Client: The target is a bacterial CdiA-CT RNase A domain-containing protein from Alphaproteobacteria: MMERVRKSQWGNLLAHGGLQRDVSFDSRESANDLVNRTLEINAQRVDEVAPGEKDRAYFTTRFGYRTGREAYITKDGVMYMRNTYGVAIYIVRDRRSSRGYHVQSAFPYNEGD

The starting antibody Fv, numbered sequentially along each chain, is: VH: QVQLVQSGAEVKKPGSSVKVSCKASGGSIRKLIISWVRQAPGQGLEWMGWILKFFGMTNYAQKFQGRVIITADESSNTAYMELNSLKSEDTAVYYCAKNLPPDKPTPLPFASLIFDIWGQGTMVTVSS VL: DIVLTQTPLSLPVSLGDQASISCRSSQSLVGPNGDTYLHWYLQKPGQSPKLLIYKVSNRFSGVPDRFSGSGSGTDFTLKISRVEAEDLGVYFCSQGTFQIPVTFGAGTKLELK

Predicted starting complex, target first:
């Protein structure tokens, strides 16, 4: 059963065009696919939360292709866009979920940033 | 060094609107991230929203959604906060504040709102 | 919204005392990139708030080294090693990002006995 990206405070940026036109996955379909693949790749970290004993986990995965775009800000207020080649996910234990956790946020991300 | 200078105190009647200005110097309002924060007498701080003109973005606290409008004008280098349908509980000092830029490249969703420079505050009194 | 609970609400001290102020968050403040988004402000009587410490433990420019911050996840502490008259006022913890709405603790009033 494929996991869908849940609505969360982080996930709301992915759904809102105005706030997210410069920081998002390319589509809802690619976001769902990338998130599910990232969860699968990091199954051990997911297991630490459910059925494990951790309340939450954060992890990232690199892909060999572009995952999305991000707006960046630096010191002195320099602002620019970057292509991303990874995904970051934050999960939280959730005893009300059949999986025992939910995705609090997921976004395109360059590991090492 | 950025400075933020706000417009003067205002006395308003319930049901009216107020528009507070926040003029920046030492930096362009286009590239500043400006938040508005209010403080009722003897109370704590309450964030109202932010604007980032460079990306054409605003965000409002849910409590104020539909009543607050935050704008910025590049030609005057000034941010504005307009609060409509005023009630007595809107009596407060209203502050503008700019964000501290991150010390390394940071994706916008994770950019923390850290208020390093504050305006002097604008007292808005709403009374019959 | 994330609730920040400060204790104590009032902290009477003598000059030269050590002071400790607690801030507890209703959720983890560790962001997806590993940063922890907890900040401290001081508001002296009749003044605007001033930034003291950002991201748990980083002192802002010009803040004396008698101020220190610590903590992880949901539990945070601001310490003043030797209270001076200029330190009196109300201390607020704060959290938030472009995506997560900003919230403040209710404040801790540091005052003379």
């Amino acid at each position: 059963m494929m996991e869908r990206v849940r609505k969360s405070q982080w996930g709301n940026l992915l759904a809102h065009g105005g706030l997210q036109r410069d920081v998002s996955f390319d589509s809802r379909e690619s976001a769902n696919d990338l998130v599910n693949r990232t969860l699968e790749i990091n199954a051990q970290r997911v297991d630490e939360v459910a059925p494990g004993e951790k309340d939450r986990a954060y992890f990232t995965t690199r892909f060999g292709y572009r995952t999305g775009r991000e707006a960046y800000i630096t010191k002195d207020g320099v602002m620019y866009m970057r292509n991303t080649y990874g995904v970051a996910i934050y999960i939280v234990r959730d005893r009300r979920s059949s999986r025992g956790y939910h995705v609090q946020s997921a976004f395109p991300y360059n590991e090492g940033d | 060094q950025v400075q933020l200078v706000q417009s003067g105190a205002e006395v308003k009647k319930p049901g009216s609107s107020v528009k507070v200005s926040c003029k920046a110097s030492g930096g362009s309002i286009r590239k500043l991230i400006i938040s508005w924060v209010r403080q009722a007498p003897g109370q704590g701080l309450e964030w109202m929203g932010w604007i980032l003109k460079f990306f054409g973005m605003t965000n409002y606290a849910q409590k104020f959604q539909g009543r607050v409008i935050i704008t910025a004008d590049e030609s005057s280098n000034t941010a504005y906060m307009e609060l409509n349908s005023l009630k007595s509980e809107d009596t407060a000092v209203y502050y503008c504040a700019k964000n501290l830029p991150p010390d390394k490249p940071t994706p916008l969703p994770f950019a923390s709102l850290i208020f390093d420079i504050w305006g002097q505050g604008t007292m808005v009194t709403v009374s019959s | 919204d994330i609730v920040l609970t400060q204790t104590p609400l009032s902290l009477p001290v003598s000059l030269g005392d050590q002071a400790s102020i607690s801030c507890r968050s209703s959720q983890s403040l560790v962001g997806p990139n590993g940063d922890t988004y907890l900040h401290w402000y001081l508001q002296k009587p009749g003044q605007s708030p001033k930034l003291l410490i950002y991201k748990v433990s980083n002192r802002f420019s010009g803040v004396p080294d008698r101020f220190s911050g610590s903590g992880s996840g949901t539990d945070f502490t601001l310490k003043i090693s030797r209270v001076e008259a200029e330190d009196l006022g109300v201390y607020f913890c704060s959290q938030g990002t472009f995506q997560i709405p900003v919230t403040f603790g209710a404040g801790t009033k540091l005052e003379l006995k």

Consultant: Every structure and binding outcome here is computed rather than measured.

Client: The first trial makes VH F55V, VH P105G and VL G31L. VH Phe55 rests against target Ala71, Met79 and Met81, and VH Pro105 against Thr74. What's the binding outcome?

Consultant: A predicted reduction, with no reliable placement on the target. Valine may be too small for that hydrophobic patch, though its effect isn't isolated.

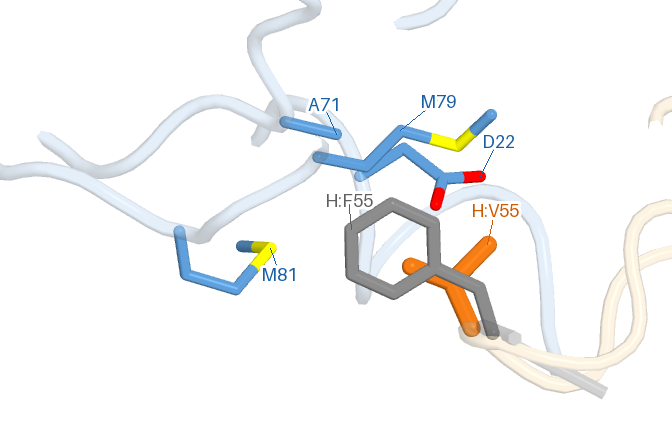
VH F55V, old side chain gray and new orange, with target Ala71, Met79 and Met81 in blue. Throughout, dashed lines are the polar contacts of just the one model drawn; the description keeps to bonds found in a majority of the models.

Client: Would VH T106F, VH P109N and VL Y37T help or hurt? Only VH Thr106 has a steady contact, a backbone hydrogen bond with target Ile73.

Consultant: Hurt, by prediction. The bound arrangement becomes uncertain, so contacts can't identify the cause.

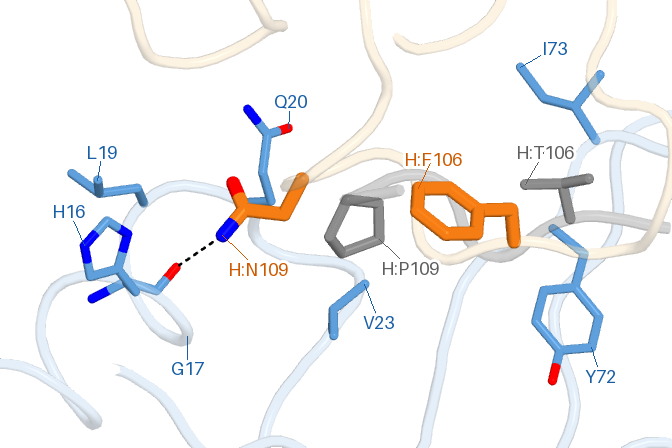
VH T106F and P109N with target Val23, Tyr72 and Ile73.

Client: With VH L52F, VH G56H and VL V30A, would the complex be more or less stable? VH Leu52 meets target Met79, while the other two graze Arg21 and Tyr90, respectively.

Consultant: Less stable in the model, with no dependable pose. Two bulkier residues may crowd CDR-H2.

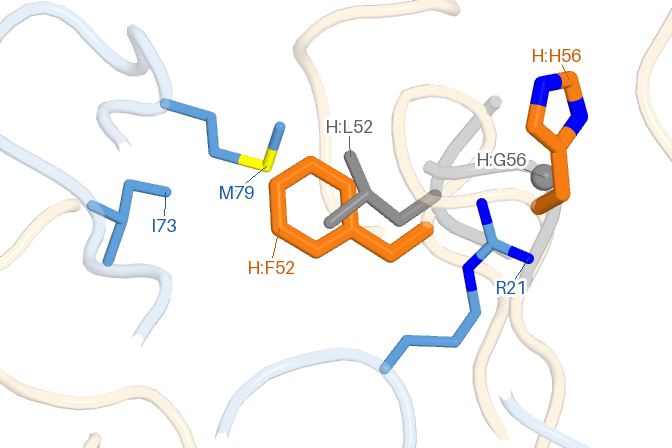
VH L52F and G56H with target Arg21, Ile73 and Met79.

Client: What's the outcome of VH L108F with VL G31L and T97K? VH Leu108 lies against target Ala71, their backbones hydrogen-bonded; neither VL residue has a steady partner.

Consultant: Weaker predicted binding, and no clear docking. A rigid ring might disturb that backbone pairing.

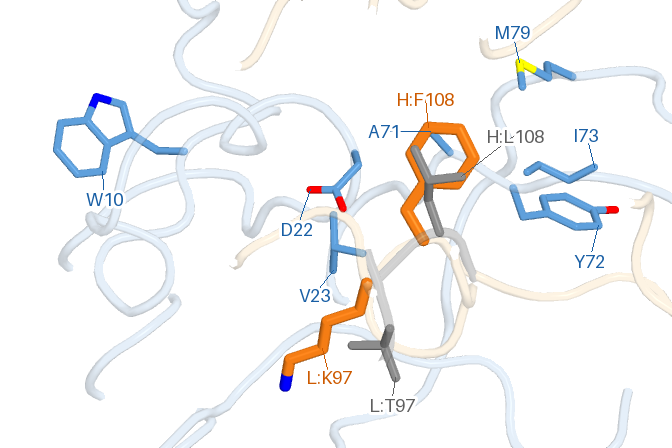
VH L108F and VL T97K with target Asp22, Ala71 and Ile73.

Client: Would VH P105G, T106F and P109N together help or hurt? VH Pro105 touches target Thr74, VH Thr106 bonds to Ile73, and VH Pro109 lacks a steady contact.

Consultant: They're predicted to help, and become the baseline. The pose shifts: the backbones of VH Gly105 and Phe106 hydrogen-bond to target Tyr72, the Ile73 bond persists, and VH Asn109 meets Val23. VH Phe55 gains target Tyr80, while VH Pro101 and Pro107 lose Lys75 and Tyr109, respectively. Each replacement also appears in a losing combination, so context matters. Perhaps removing both prolines lets CDR-H3 settle along the target strand.

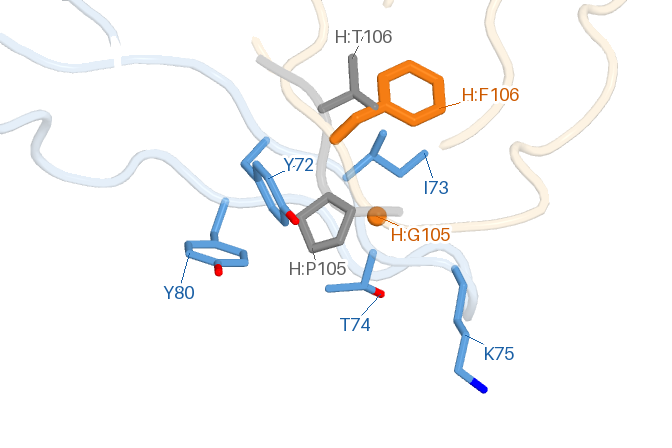
VH P105G and T106F with target Tyr72, Ile73 and Thr74.

Client: Would VH F55L and F110W make the complex more or less stable? VH Phe55 now covers target Ala71, Met79, Tyr80 and Met81; VH Phe110 meets Phe107 and Tyr109.

Consultant: Less stable, as computed, with no trustworthy placement. Leucine may underfill the first patch, or tryptophan crowd the second.

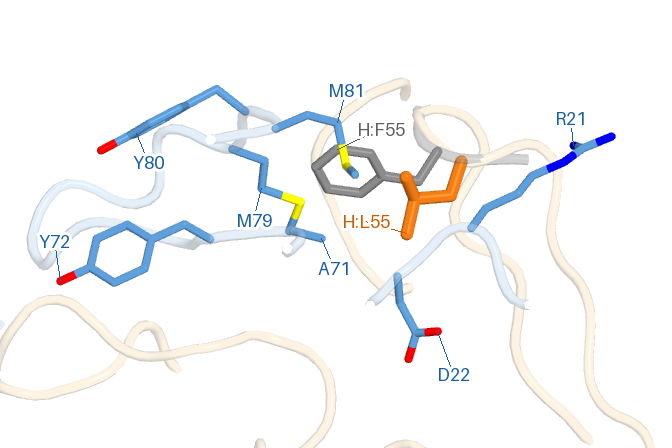
VH F55L with target Ala71, Met79, Tyr80 and Met81.

Client: What comes of VH G105V, VH L108V and VL P101D? VH Gly105 bonds to target Tyr72, VH Leu108 contacts Ala71 and Ile73, and VL Pro101 has no regular partner.

Consultant: A drop in predicted binding, leaving the pose unresolved. Valine branches close to the backbone and may restrict a loop shape that glycine allows.

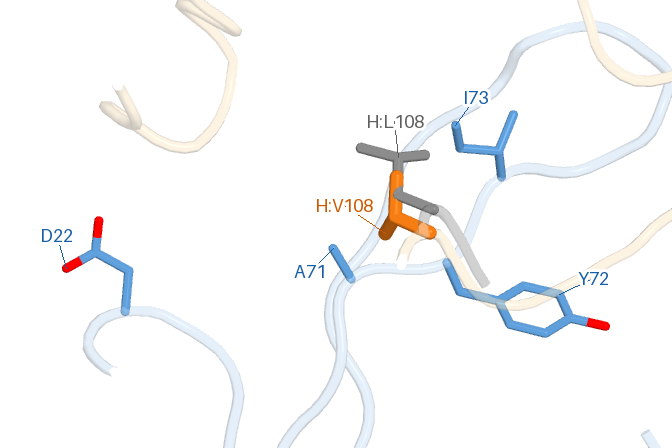
VH L108V with target Ala71, Tyr72 and Ile73.

Client: Would VH L52F with VL P101S help or hurt? Of the old residues, only VH Leu52 steadily touches the target, at Met79.

Consultant: Hurt, the prediction says, with no convincing pose. Both trials containing VH L52F lose, suggesting leucine fits better, although neither tests it alone.

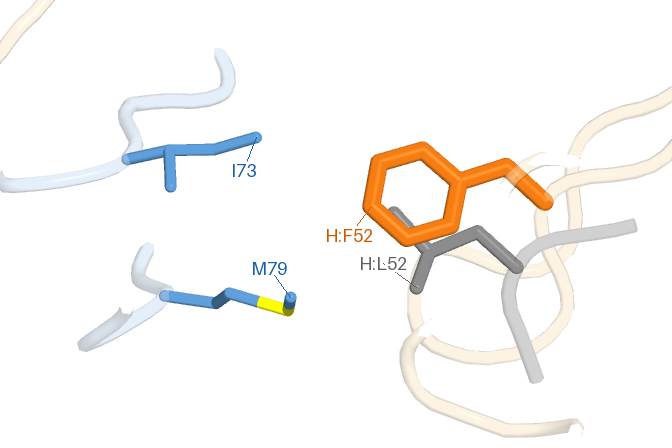
VH L52F with target Ile73 and Met79.

Client: If VH F54Y and VL P101E went in, would stability rise or fall? VH Phe54 also leans on target Met79, while VL Pro101 holds no steady contact.

Consultant: It's expected to fall, and the placement is uncertain. The added hydroxyl may suit methionine poorly, or VL Pro101 may support its loop's shape.

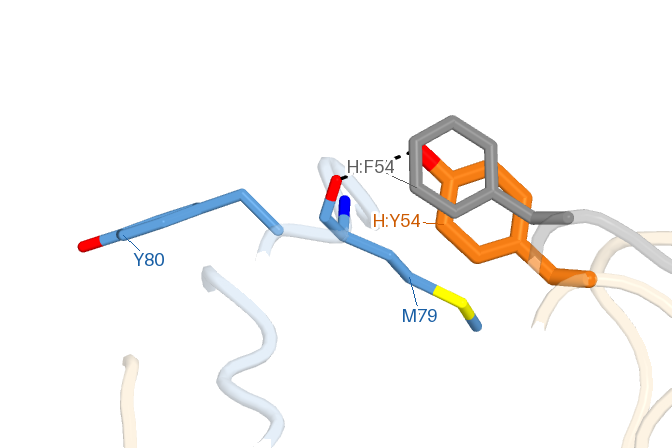
VH F54Y with target Met79 and Tyr80.

Client: What's the outcome of VH K31F, F55H and M57Q? VH Lys31 brushes target Met79, VH Phe55 fills its hydrophobic patch, and VH Met57 lies against target Arg21 and Asp22.

Consultant: Reduced binding in the model, without a settled pose. The more polar histidine and glutamine plausibly give up useful packing.

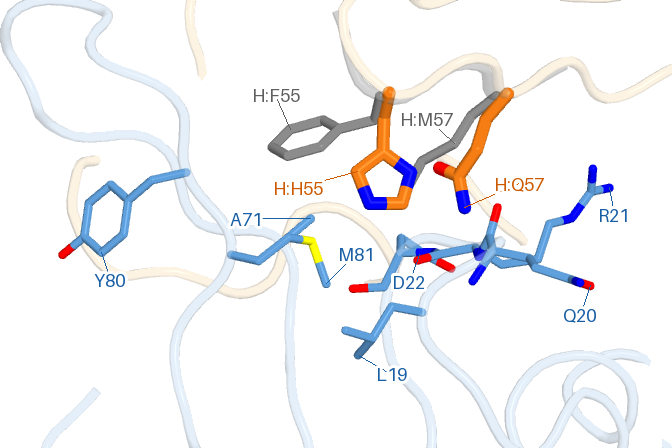
VH F55H and M57Q, overlaid on the baseline pose, with target Arg21, Asp22, Ala71 and Met81.

Client: Would VH G105I and VL I100H help or hurt? VH Gly105 has its backbone bond to target Tyr72; VL Ile100 makes no lasting contact.

Consultant: Hurt, by a large predicted margin. No reliable pose emerges. As with valine, branching at VH 105 may obstruct the loop, but the VL replacement could contribute.

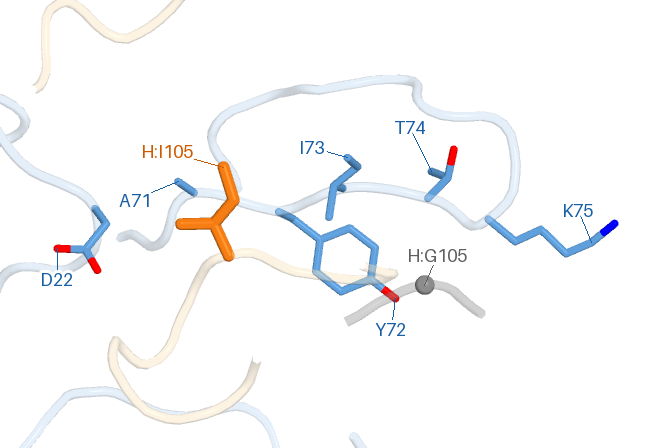
VH G105I, overlaid on the baseline pose, with target Tyr72, Ile73 and Thr74.

Client: With VL P32F and Q99N, is the complex more or less stable? VL Pro32 contacts target Tyr58, and VL Gln99 only skims Asp22.

Consultant: More stable, as modelled, so both join the baseline. VL Phe32 reaches target Tyr58 and Phe107. VL Asn99 meets target Gln20 and hydrogen-bonds to Asp22, which VL Phe98 now touches too. Aromatic packing, the new bond or both could account for the gain.

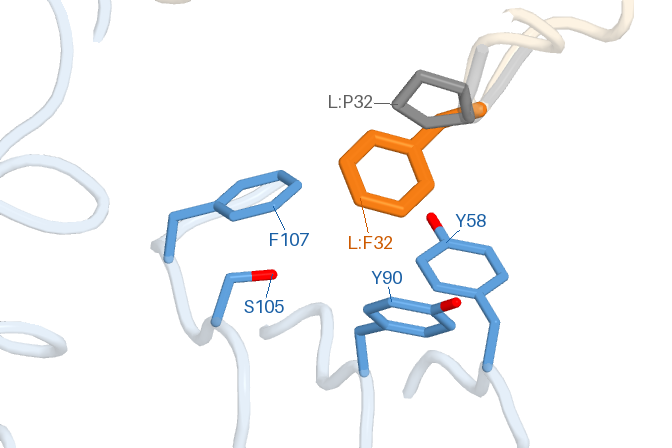
VL P32F with target Tyr58, Tyr90 and Phe107.

Client: What's the outcome of VH F55V, K104R and F110L? VH Phe55 spans target Ala71 and Met79 through Met81, VH Lys104 grazes Ile73 through Lys75, and VH Phe110 meets Phe107 and Tyr109.

Consultant: A predicted reduction. VH Val55 only brushes target Asp22, Ala71 and Met81, VH Arg104 stays peripheral, and VH Leu110 keeps just Phe107. VH Phe54 gains target Tyr80, but VL Asn99 loses its Asp22 bond. Lost packing at VH 55 is a likely contributor.

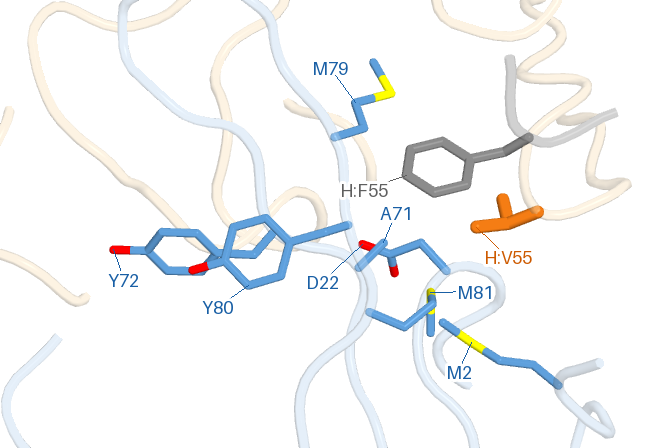
VH F55V with target Asp22, Ala71, Met79 and Met81.

Client: Would VH K31N, F110L and A111L help or hurt? VH Lys31 skims target Met79, VH Phe110 contacts Phe107 and Tyr109, and VH Ala111 has no steady partner.

Consultant: Help greatly, by prediction, making this the baseline. VH Asn31 still skims target Met79, VH Leu110 keeps both aromatic partners, and VH Leu111 finds no steady contact. VH Pro107 loses target Glu70. These contacts don't explain the gain.

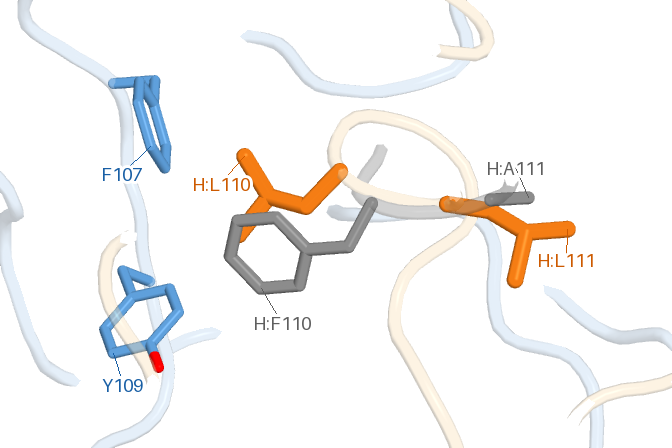
VH F110L and A111L with target Phe107 and Tyr109.

Client: Would VH K104R and VL Y37T leave the complex more or less stable? VH Lys104 lightly touches target Ile73 and Lys75; VL Tyr37 has no consistent contact.

Consultant: About equally stable in the model, so the baseline stays. VH Arg104 also grazes target Thr74, VL Thr37 remains unengaged, and VH Gly105 loses its bond to target Tyr72. Exchanging positive side chains at the rim probably changes little.

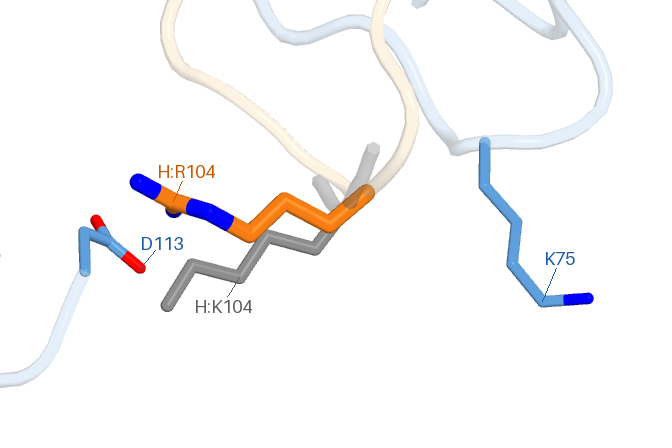
VH K104R with target Lys75 and Asp113.

Client: Which design is best overall?

Consultant: The one carrying VH K31N, P105G, T106F, P109N, F110L and A111L with VL P32F and Q99N. Its predicted binding is far better than the start's, with moderate confidence in the interface: VH: QVQLVQSGAEVKKPGSSVKVSCKASGGSIRNLIISWVRQAPGQGLEWMGWILKFFGMTNYAQKFQGRVIITADESSNTAYMELNSLKSEDTAVYYCAKNLPPDKGFPLNLLSLIFDIWGQGTMVTVSS VL: DIVLTQTPLSLPVSLGDQASISCRSSQSLVGFNGDTYLHWYLQKPGQSPKLLIYKVSNRFSGVPDRFSGSGSGTDFTLKISRVEAEDLGVYFCSQGTFNIPVTFGAGTKLELK

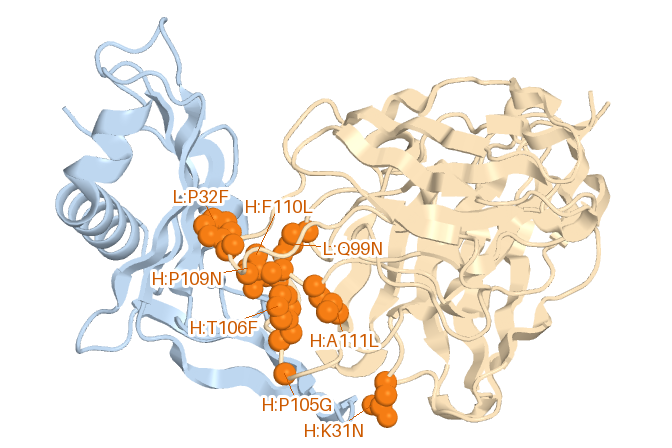
The final complex, target pale blue and binder pale orange, with side chains that differ from the start as orange spheres.

Client: What does this target want from a binder?

Consultant: The predictions favor a CDR-H3 whose backbone pairs with the target strand, VH 106 with Ile73 and VH 108 with Ala71. Glycine at VH 105, phenylalanine at 106 and asparagine at 109 suit this as a set, alongside VH Leu108.

They also favor hydrophobic cover on two patches. VH Leu52, Phe54 and Phe55 gather around target Met79, while VH Leu110 and VL Phe32 meet the target's aromatic Tyr58, Phe107 and Tyr109. A short amide at VL 99 adds a hydrogen bond to target Asp22. VH Asn31 and Leu111 belong with VH Leu110, though their roles are unclear.

The predictions discourage smaller or more polar residues at VH 55, branching at VH 105, phenylalanine at VH 52 or 108, and replacing VL Pro101. Each warning is tentative, because every trial combines replacements.